Researcher: The surface this binder covers is a patch of loops, strands and helix edges on the HTH hxlR-type domain-containing protein from Caldimonas brevitalea.

The target sequence is: MVGFDYCGGASCAAEIASVAALASGRWSMPVLEALYFAGAPTRFRALQRQIGAITQKALSRELTQFVHHGIAARHASGRGDRHVVYVLTDRGLALMQLLDRLGQWRKTQLTGLCGGA

The starting minibinder, 82 residues long, is: QNVPADQLGEQAEDFADAGKEDYKSEAGRMYADNFIKDLREAREKKLITKDVADALKEYKDYFPEDVKKEIDKVIEDYEARQ

A model of the two together, with the target as the first chain:
């Protein structure tokens, strides 16, 4: 708090906008949350079932984006490549921790507003 | 984060597919700790089936030592009930 220096005294506007866009698609947060709440390496079809109404195409697009940004990693088994699993990376876990703080910040404001209305 | 006991076998295979190196990361350690908790709960509630015990035996060697120890306890308890 006291030592807070927003983005080291420079702009993070472009970086923050990029993260916001990454997380703002219809399925972006559902997929991120599924990766986190799975709590384990998880197959594509298990993620699809966990999320529900998402199509295979939409899930594939979101996972490809998260892998590209280093938020998730895709593993093919060295035991024959029959199963592909997805994991949240340390970068992805750090993102989820930031999103958690953002969500908590917003919930605290909404709780106060609901109490006042 | 709580996985039903009947899914522990598939989950063990998915851990094996991800490989041992992922357990050294913070995220990988979180996954291993979650699996230990699920193993302990399923063991305590006596929910381990033959199919799950067989899968745990098959994939045990892909896990770090602390997870292996919990898998061993689950297998021992299952076999004692047979």
């Amino acid at each position: 708090m006291v030592g807070f220096d927003y983005c080291g005294g420079a702009s993070c506007a472009a970086e923050i906008a990029s993260v916001a866009a990454l997380a703002s698609g219809r399925w972006s947060m559902p997929v991120l949350e599924a990766l986190y709440f799975a709590g384990a390496p998880t197959r594509f079809r298990a993620l699809q079932r966990q999320i529900g109404a998402i199509t295979q195409k939409a899930l594939s697009r979101e996972l490809t984006q998260f892998v590209h940004h280093g938020i998730a990693a895709r593993h093919a088994s060295g035991r024959g490549d029959r199963h592909v699993v997805y994991v949240l990376t340390d970068r992805g876990l750090a993102l989820m921790q930031l999103l958690d703080r953002l969500g908590q910040w917003r919930k605290t404001q909404l709780t106060g507003l609901c109490g006042g209305a | 984060q709580n996985v039903p006991a009947d899914q522990l076998g598939e989950q063990a295979e998915d851990f094996a597919d991800a490989g041992k190196e992922d357990y050294k990361s913070e995220a990988g350690r979180m996954y291993a700790d979650n699996f230990i908790k699920d193993l302990r709960e399923a063991r305590e509630k006596k929910l381990i089936t033959k199919d799950v015990a067989d899968a745990l035996k098959e994939y045990k060697d892909y896990f770090p030592e602390d997870v292996k120890k919990e898998i061993d306890k689950v297998i021992e308890d299952y076999e004692a009930r047979q």

How are mutations judged?

Modeller: Each design is compared with the reference, the best one so far, beginning with that sequence. Every structure and binding outcome here is computed, and none is measured.

Researcher: The first design combines p.Glu13Asp and p.Ala18Asn in binder helix 1. Glu13 forms a salt bridge with target Arg43, and Ala18 rests on target Pro41. What happens?

Modeller: Predicted binding is far weaker, and the binder cannot be placed reliably. A shorter acid may miss the arginine, or a polar amide may suit the proline poorly; the effects cannot be separated.

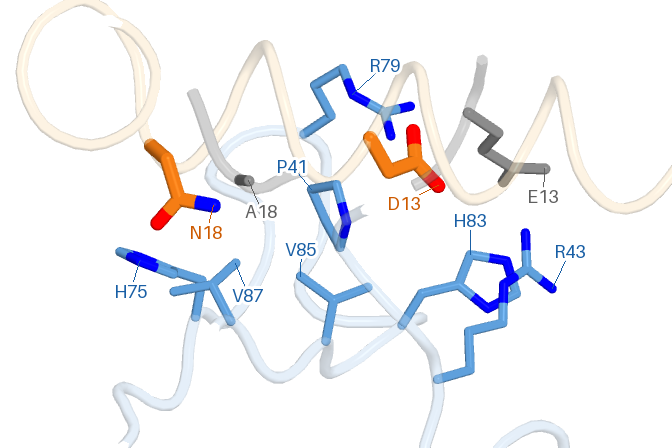
The p.Glu13Asp and p.Ala18Asn design is overlaid on the earlier pose near target Pro41 and Arg43, with old side chains gray, new ones orange and target residues blue. Only one of the repeated predictions is pictured each time, with dashes for its possible hydrogen bonds; a bond that most other predictions lack is treated as absent in the text.

Researcher: What about p.Asp6Glu, at a helix 1 position with no lasting target contact?

Modeller: Predicted binding is essentially unchanged. Glu6 also stays clear of the target, which probably explains it, although binder Glu26 gains a hydrogen bond to target Gln97.

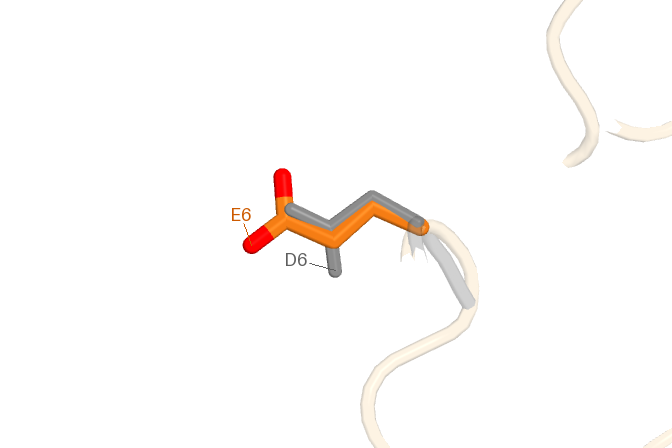
The p.Asp6Glu site has no target residue near enough to draw.

Researcher: Binder Gln11, in the same helix, lies against target Ala40. How does p.Gln11Ala fare?

Modeller: It scores above the reference and replaces it. Ala11 only grazes that alanine, and binder Glu13 gains a backbone hydrogen bond with target Arg79. Binder Tyr31 and Asn34 lose contacts with target Pro41 and Gly39, respectively. A small, helix-favoring residue may fit better here, though the contacts alone don't explain the gain.

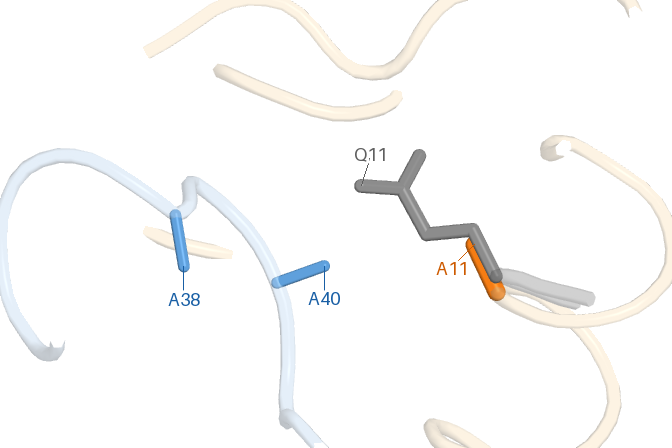
The p.Gln11Ala mutation is shown beside target Ala38 and Ala40.

Researcher: Binder Glu13 now engages target Arg43 and Arg79, but sits near the like charge of target Asp81. What does p.Glu13Tyr do?

Modeller: It is predicted to weaken binding. Tyrosine lies against target Arg79 and His83, but that packing apparently cannot replace the salt bridge.

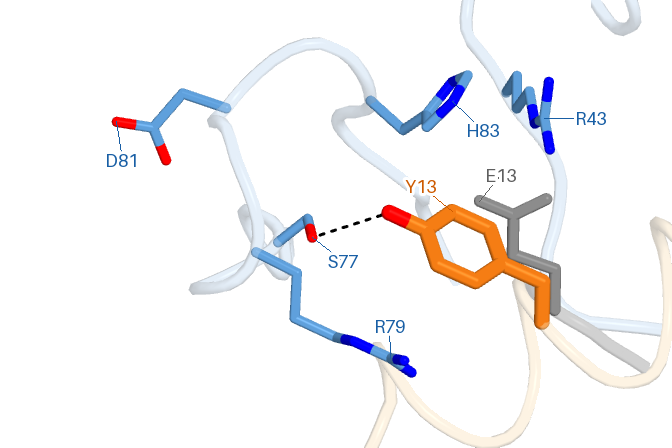
Target Arg43, Arg79, Asp81 and His83 appear around p.Glu13Tyr.

Researcher: And p.Ala11Tyr, where the binder's alanine just brushes target Ala40?

Modeller: The design scores far below the reference. The ring packs against that target alanine, and the lost contacts of binder Tyr31 and Asn34 return. However, binder Asp17 loses target Ser77 and Val85, and binder Met30 loses target Tyr36. The bulk may shift the binder.

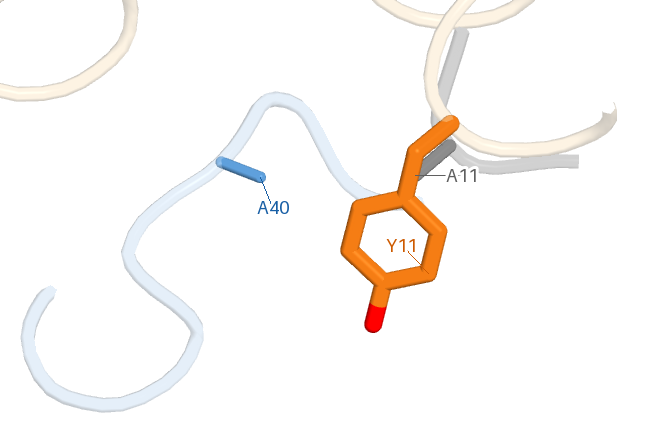
The p.Ala11Tyr mutation is shown with target Ala40.

Researcher: In binder helix 2, Glu26 touches target Leu93 and makes a backbone hydrogen bond with target Asp90. What follows from p.Glu26Tyr?

Modeller: Predicted binding is weaker. Tyrosine keeps those contacts, but losses elsewhere include binder Ala27 against target Leu93 and binder Met30 against target Tyr36. The ring may disturb how the helix sits.

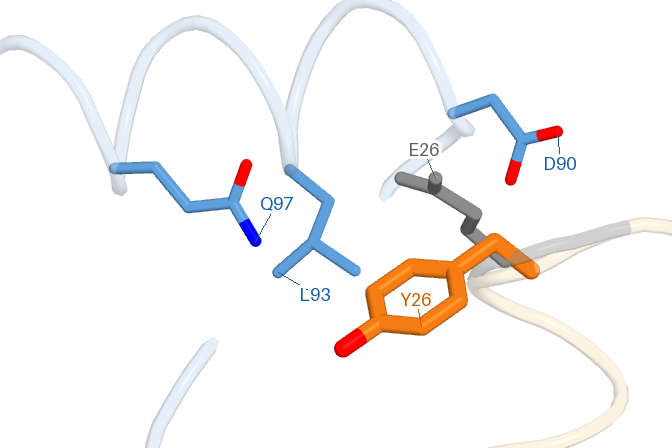
Target Asp90, Leu93 and Gln97 are drawn beside p.Glu26Tyr.

Researcher: Binder Asp14, in helix 1, touches target Pro41 and Val85 and forms a salt bridge with target Arg43. What about p.Asp14Met?

Modeller: It scores about level with the reference and isn't kept. Methionine retains the packing and adds target Thr42, while binder Asp17 pairs with target Arg43 as binder Glu10 lets go. Those gains plausibly offset the lost salt bridges.

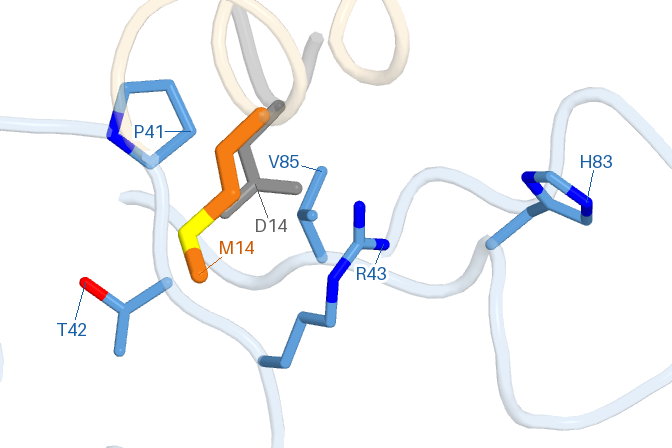
The p.Asp14Met mutation appears with target Pro41, Thr42, Arg43 and Val85.

Researcher: Suppose p.Glu10Asn and p.Glu13Tyr come together, replacing helix 1 glutamates that both pair with target Arg43?

Modeller: They are predicted to diminish binding greatly. Asn10 makes no stable contact, and Tyr13 again meets target Arg79 and His83. The drop exceeds that for p.Glu13Tyr alone, suggesting that binder Glu10 matters once the neighboring acid is gone.

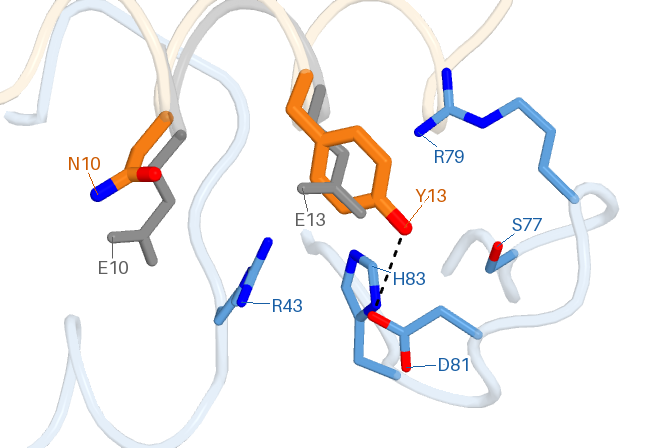
Both p.Glu10Asn and p.Glu13Tyr are shown with target Arg43, Arg79 and His83.

Researcher: Binder Tyr31, in helix 2, covers target Gly39, Ala40 and Val87 and hydrogen-bonds to the backbone of target Leu88. What does p.Tyr31Ser give?

Modeller: Predicted binding is much weaker, and no dependable arrangement of the complex emerges. Serine keeps a hydroxyl but probably lacks the reach and packing surface of the ring.

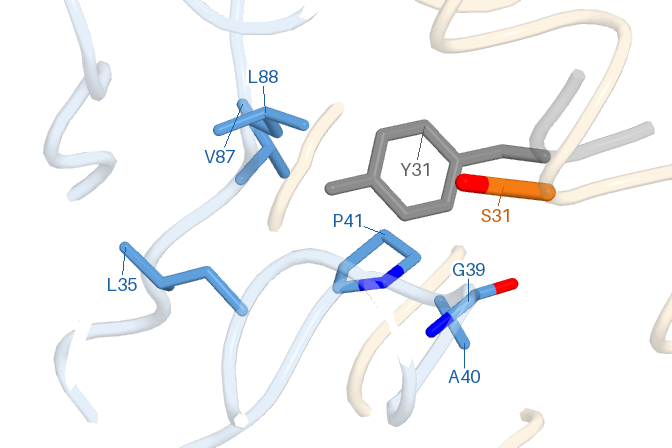
Target Gly39, Ala40, Val87 and Leu88 appear around p.Tyr31Ser.

Researcher: How about p.Glu26Pro, replacing the binder glutamate beside target Asp90 and Leu93?

Modeller: It is predicted to strengthen binding, and joins p.Gln11Ala in the reference. Proline rests against target Asp90, which gains a hydrogen bond from binder Ser25. Proline often suits the start of a helix, and its rigidity may hold this end of helix 2 in position.

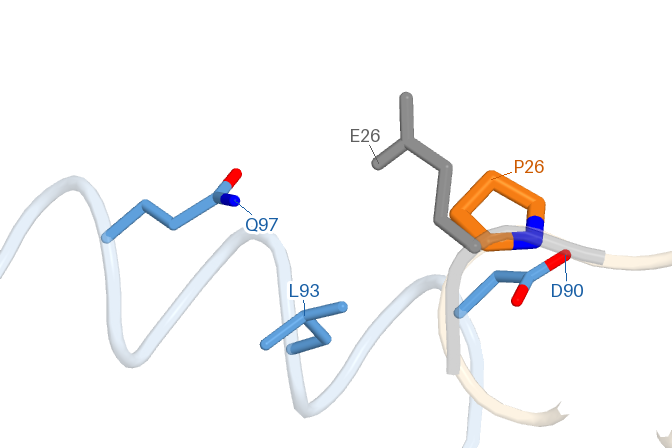
The p.Glu26Pro mutation is shown near target Asp90, Leu93 and Gln97.

Researcher: Binder Ala11 now has no consistent target contact. What does p.Ala11Tyr do in this setting?

Modeller: Again it scores far below the reference. Tyrosine reaches target Ala40 with no contacts lost elsewhere, so the contacts don't explain the drop. The repeated result suggests a preference for something small.

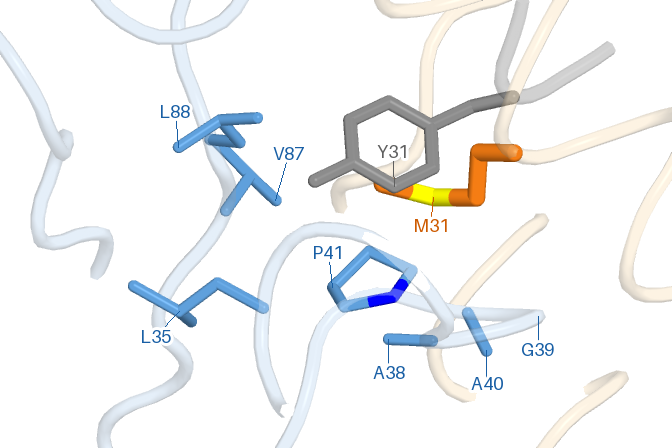
Target Ala38 and Ala40 are drawn with p.Ala11Tyr.

Researcher: Next come p.Glu10Leu and p.Tyr31Met together. Binder Glu10 pairs with target Arg43, while binder Tyr31 spans target Gly39, Ala40, Val87 and Leu88. What is the result?

Modeller: The pair is predicted to weaken binding sharply. Leucine hardly reaches the arginine, and methionine keeps the packing but cannot supply tyrosine's hydrogen bond. Either lost polar interaction could contribute.

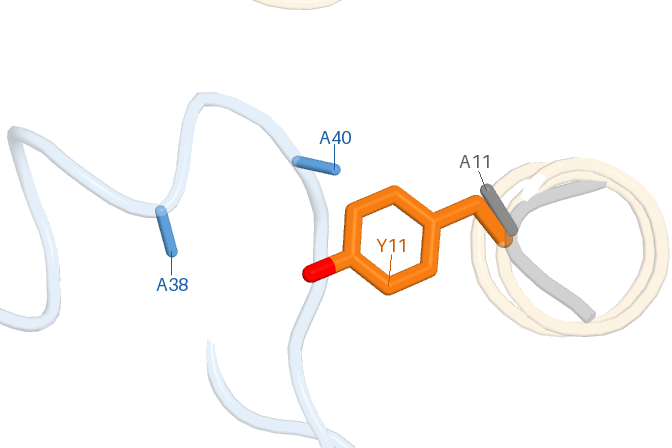
The p.Tyr31Met mutation appears among target Gly39, Ala40, Pro41, Val87 and Leu88.

Researcher: And p.Asp14Gly with p.Ala18Gly? Binder Asp14 contacts target Pro41, Arg43 and Val85, and binder Ala18 contacts target Pro41 and His75.

Modeller: That design scores far below the reference. Both glycines merely skim the surface, and the aspartate's salt bridge disappears. Glycine also tends to loosen helices, which may compound the lost packing.

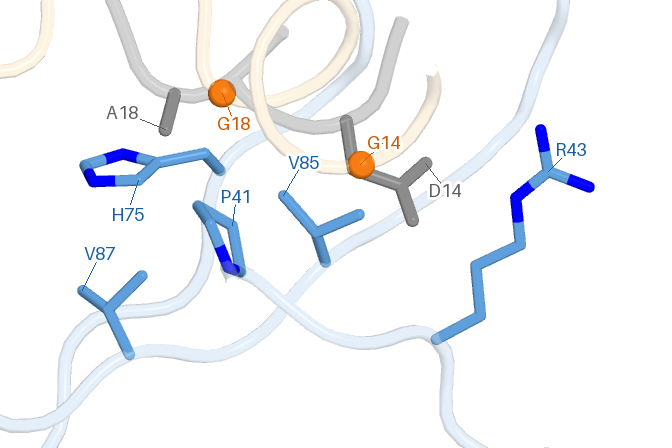
Both p.Asp14Gly and p.Ala18Gly are shown with target Pro41, Arg43, His75 and Val85.

Researcher: Binder Ala27, in helix 2, nestles against target Thr89, Asp90 and Leu93. What happens with p.Ala27Asn?

Modeller: Predicted binding is far weaker. Asparagine keeps a backbone hydrogen bond with target Asp90 and bonds to the backbone of target Leu88, but alanine's packing goes, and binder Met30 loses its hold too. The spot seems too snug for a larger polar group.

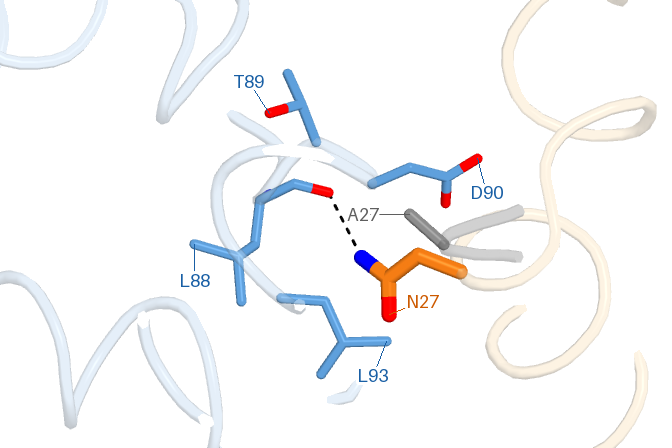
Target Leu88, Thr89, Asp90 and Leu93 appear beside p.Ala27Asn.

Researcher: What does p.Glu10Asn do alone, given that glutamate's salt bridge to target Arg43?

Modeller: Predicted binding stays about the same, so the reference stands. Asn10 loses contact, but binder Glu13 and Asp14 probably satisfy the arginine. The earlier combination with p.Glu13Tyr fits that idea, although its reference differs.

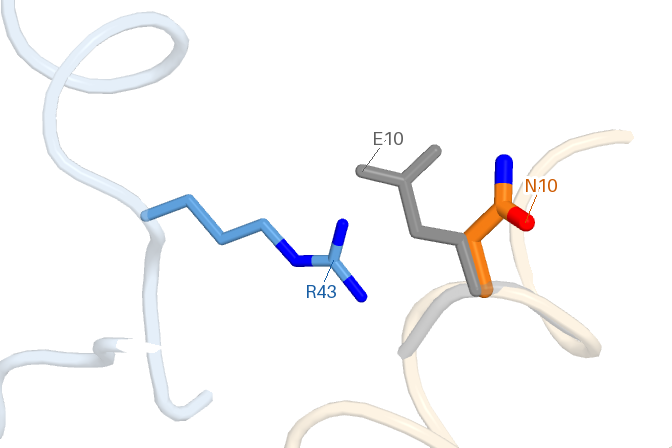
The p.Glu10Asn mutation is shown with target Arg43.

Researcher: And p.Arg81Lys, in binder helix 4, where the arginine has no persistent target contact?

Modeller: It scores level with the reference and isn't carried forward. Lysine keeps the charge and likewise stays off the target, so the interface probably changes little.

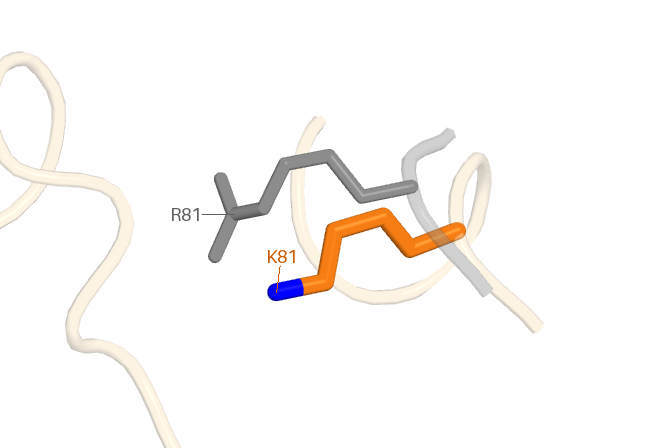
The p.Arg81Lys site appears with no target residue in drawing range.

Researcher: What about p.Glu21Trp with p.Met30Phe? Binder Glu21 sits in a loop without a regular target partner, and binder Met30, in helix 2, touches target Tyr36 and Leu93.

Modeller: Together they are predicted to boost binding, and both enter the reference. Tryptophan reaches target Pro41 and Val87, while phenylalanine keeps methionine's partners. Either ring could bury more nonpolar surface, so neither can take sole credit.

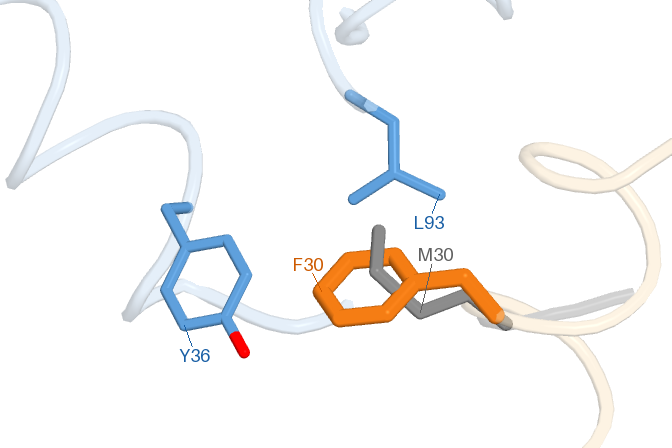
The p.Met30Phe mutation is shown beside target Tyr36 and Leu93.

Researcher: Binder Tyr31 still touches target Gly39, Ala40 and Val87 and bonds to target Leu88. How does p.Tyr31Thr fare?

Modeller: It is predicted to diminish binding greatly. Threonine touches target Gly39 and Ala40 but misses Val87 and Leu88. Taken with serine and methionine, this suggests the site favors a long ring tipped with a hydroxyl.

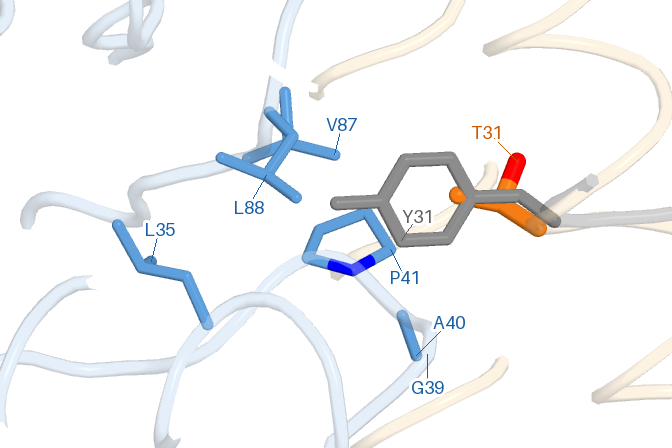
Target Gly39, Ala40, Val87 and Leu88 are drawn around p.Tyr31Thr.

Researcher: Which design is best overall?

Modeller: The one carrying p.Gln11Ala, p.Glu21Trp, p.Glu26Pro and p.Met30Phe. Its predicted binding is far stronger than the starting design's, and its interface is modelled with confidence.

Its sequence is: QNVPADQLGEAAEDFADAGKWDYKSPAGRFYADNFIKDLREAREKKLITKDVADALKEYKDYFPEDVKKEIDKVIEDYEARQ

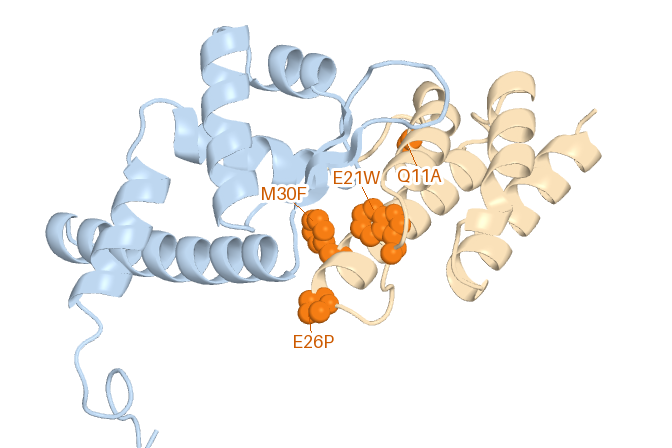
The whole final complex shows the target in pale blue, the binder in pale orange and the side chains that differ from the start as orange spheres.

Researcher: So what does this target want from a binder?

Modeller: Along binder helix 1, the predictions favor acids facing target Arg43 and Arg79, particularly binder Glu13. Binder Glu10 can give way to asparagine, or Asp14 to methionine, when the neighboring acids remain. Binder position 11 favors alanine, and Ala18 is worth retaining, though it changes only in paired mutations.

In binder helix 2, they favor proline at 26, a small residue at 27, and Tyr31 reaching across target Val87 to the backbone of target Leu88. Aromatic residues at binder positions 21 and 30 are favored as a pair, covering target Pro41, Val87, Tyr36 and Leu93.

The predictions argue against tyrosine at binder positions 11, 13 or 26, asparagine at 27, paired glycines at 14 and 18, removing both Glu10 and Glu13, and shortening Tyr31.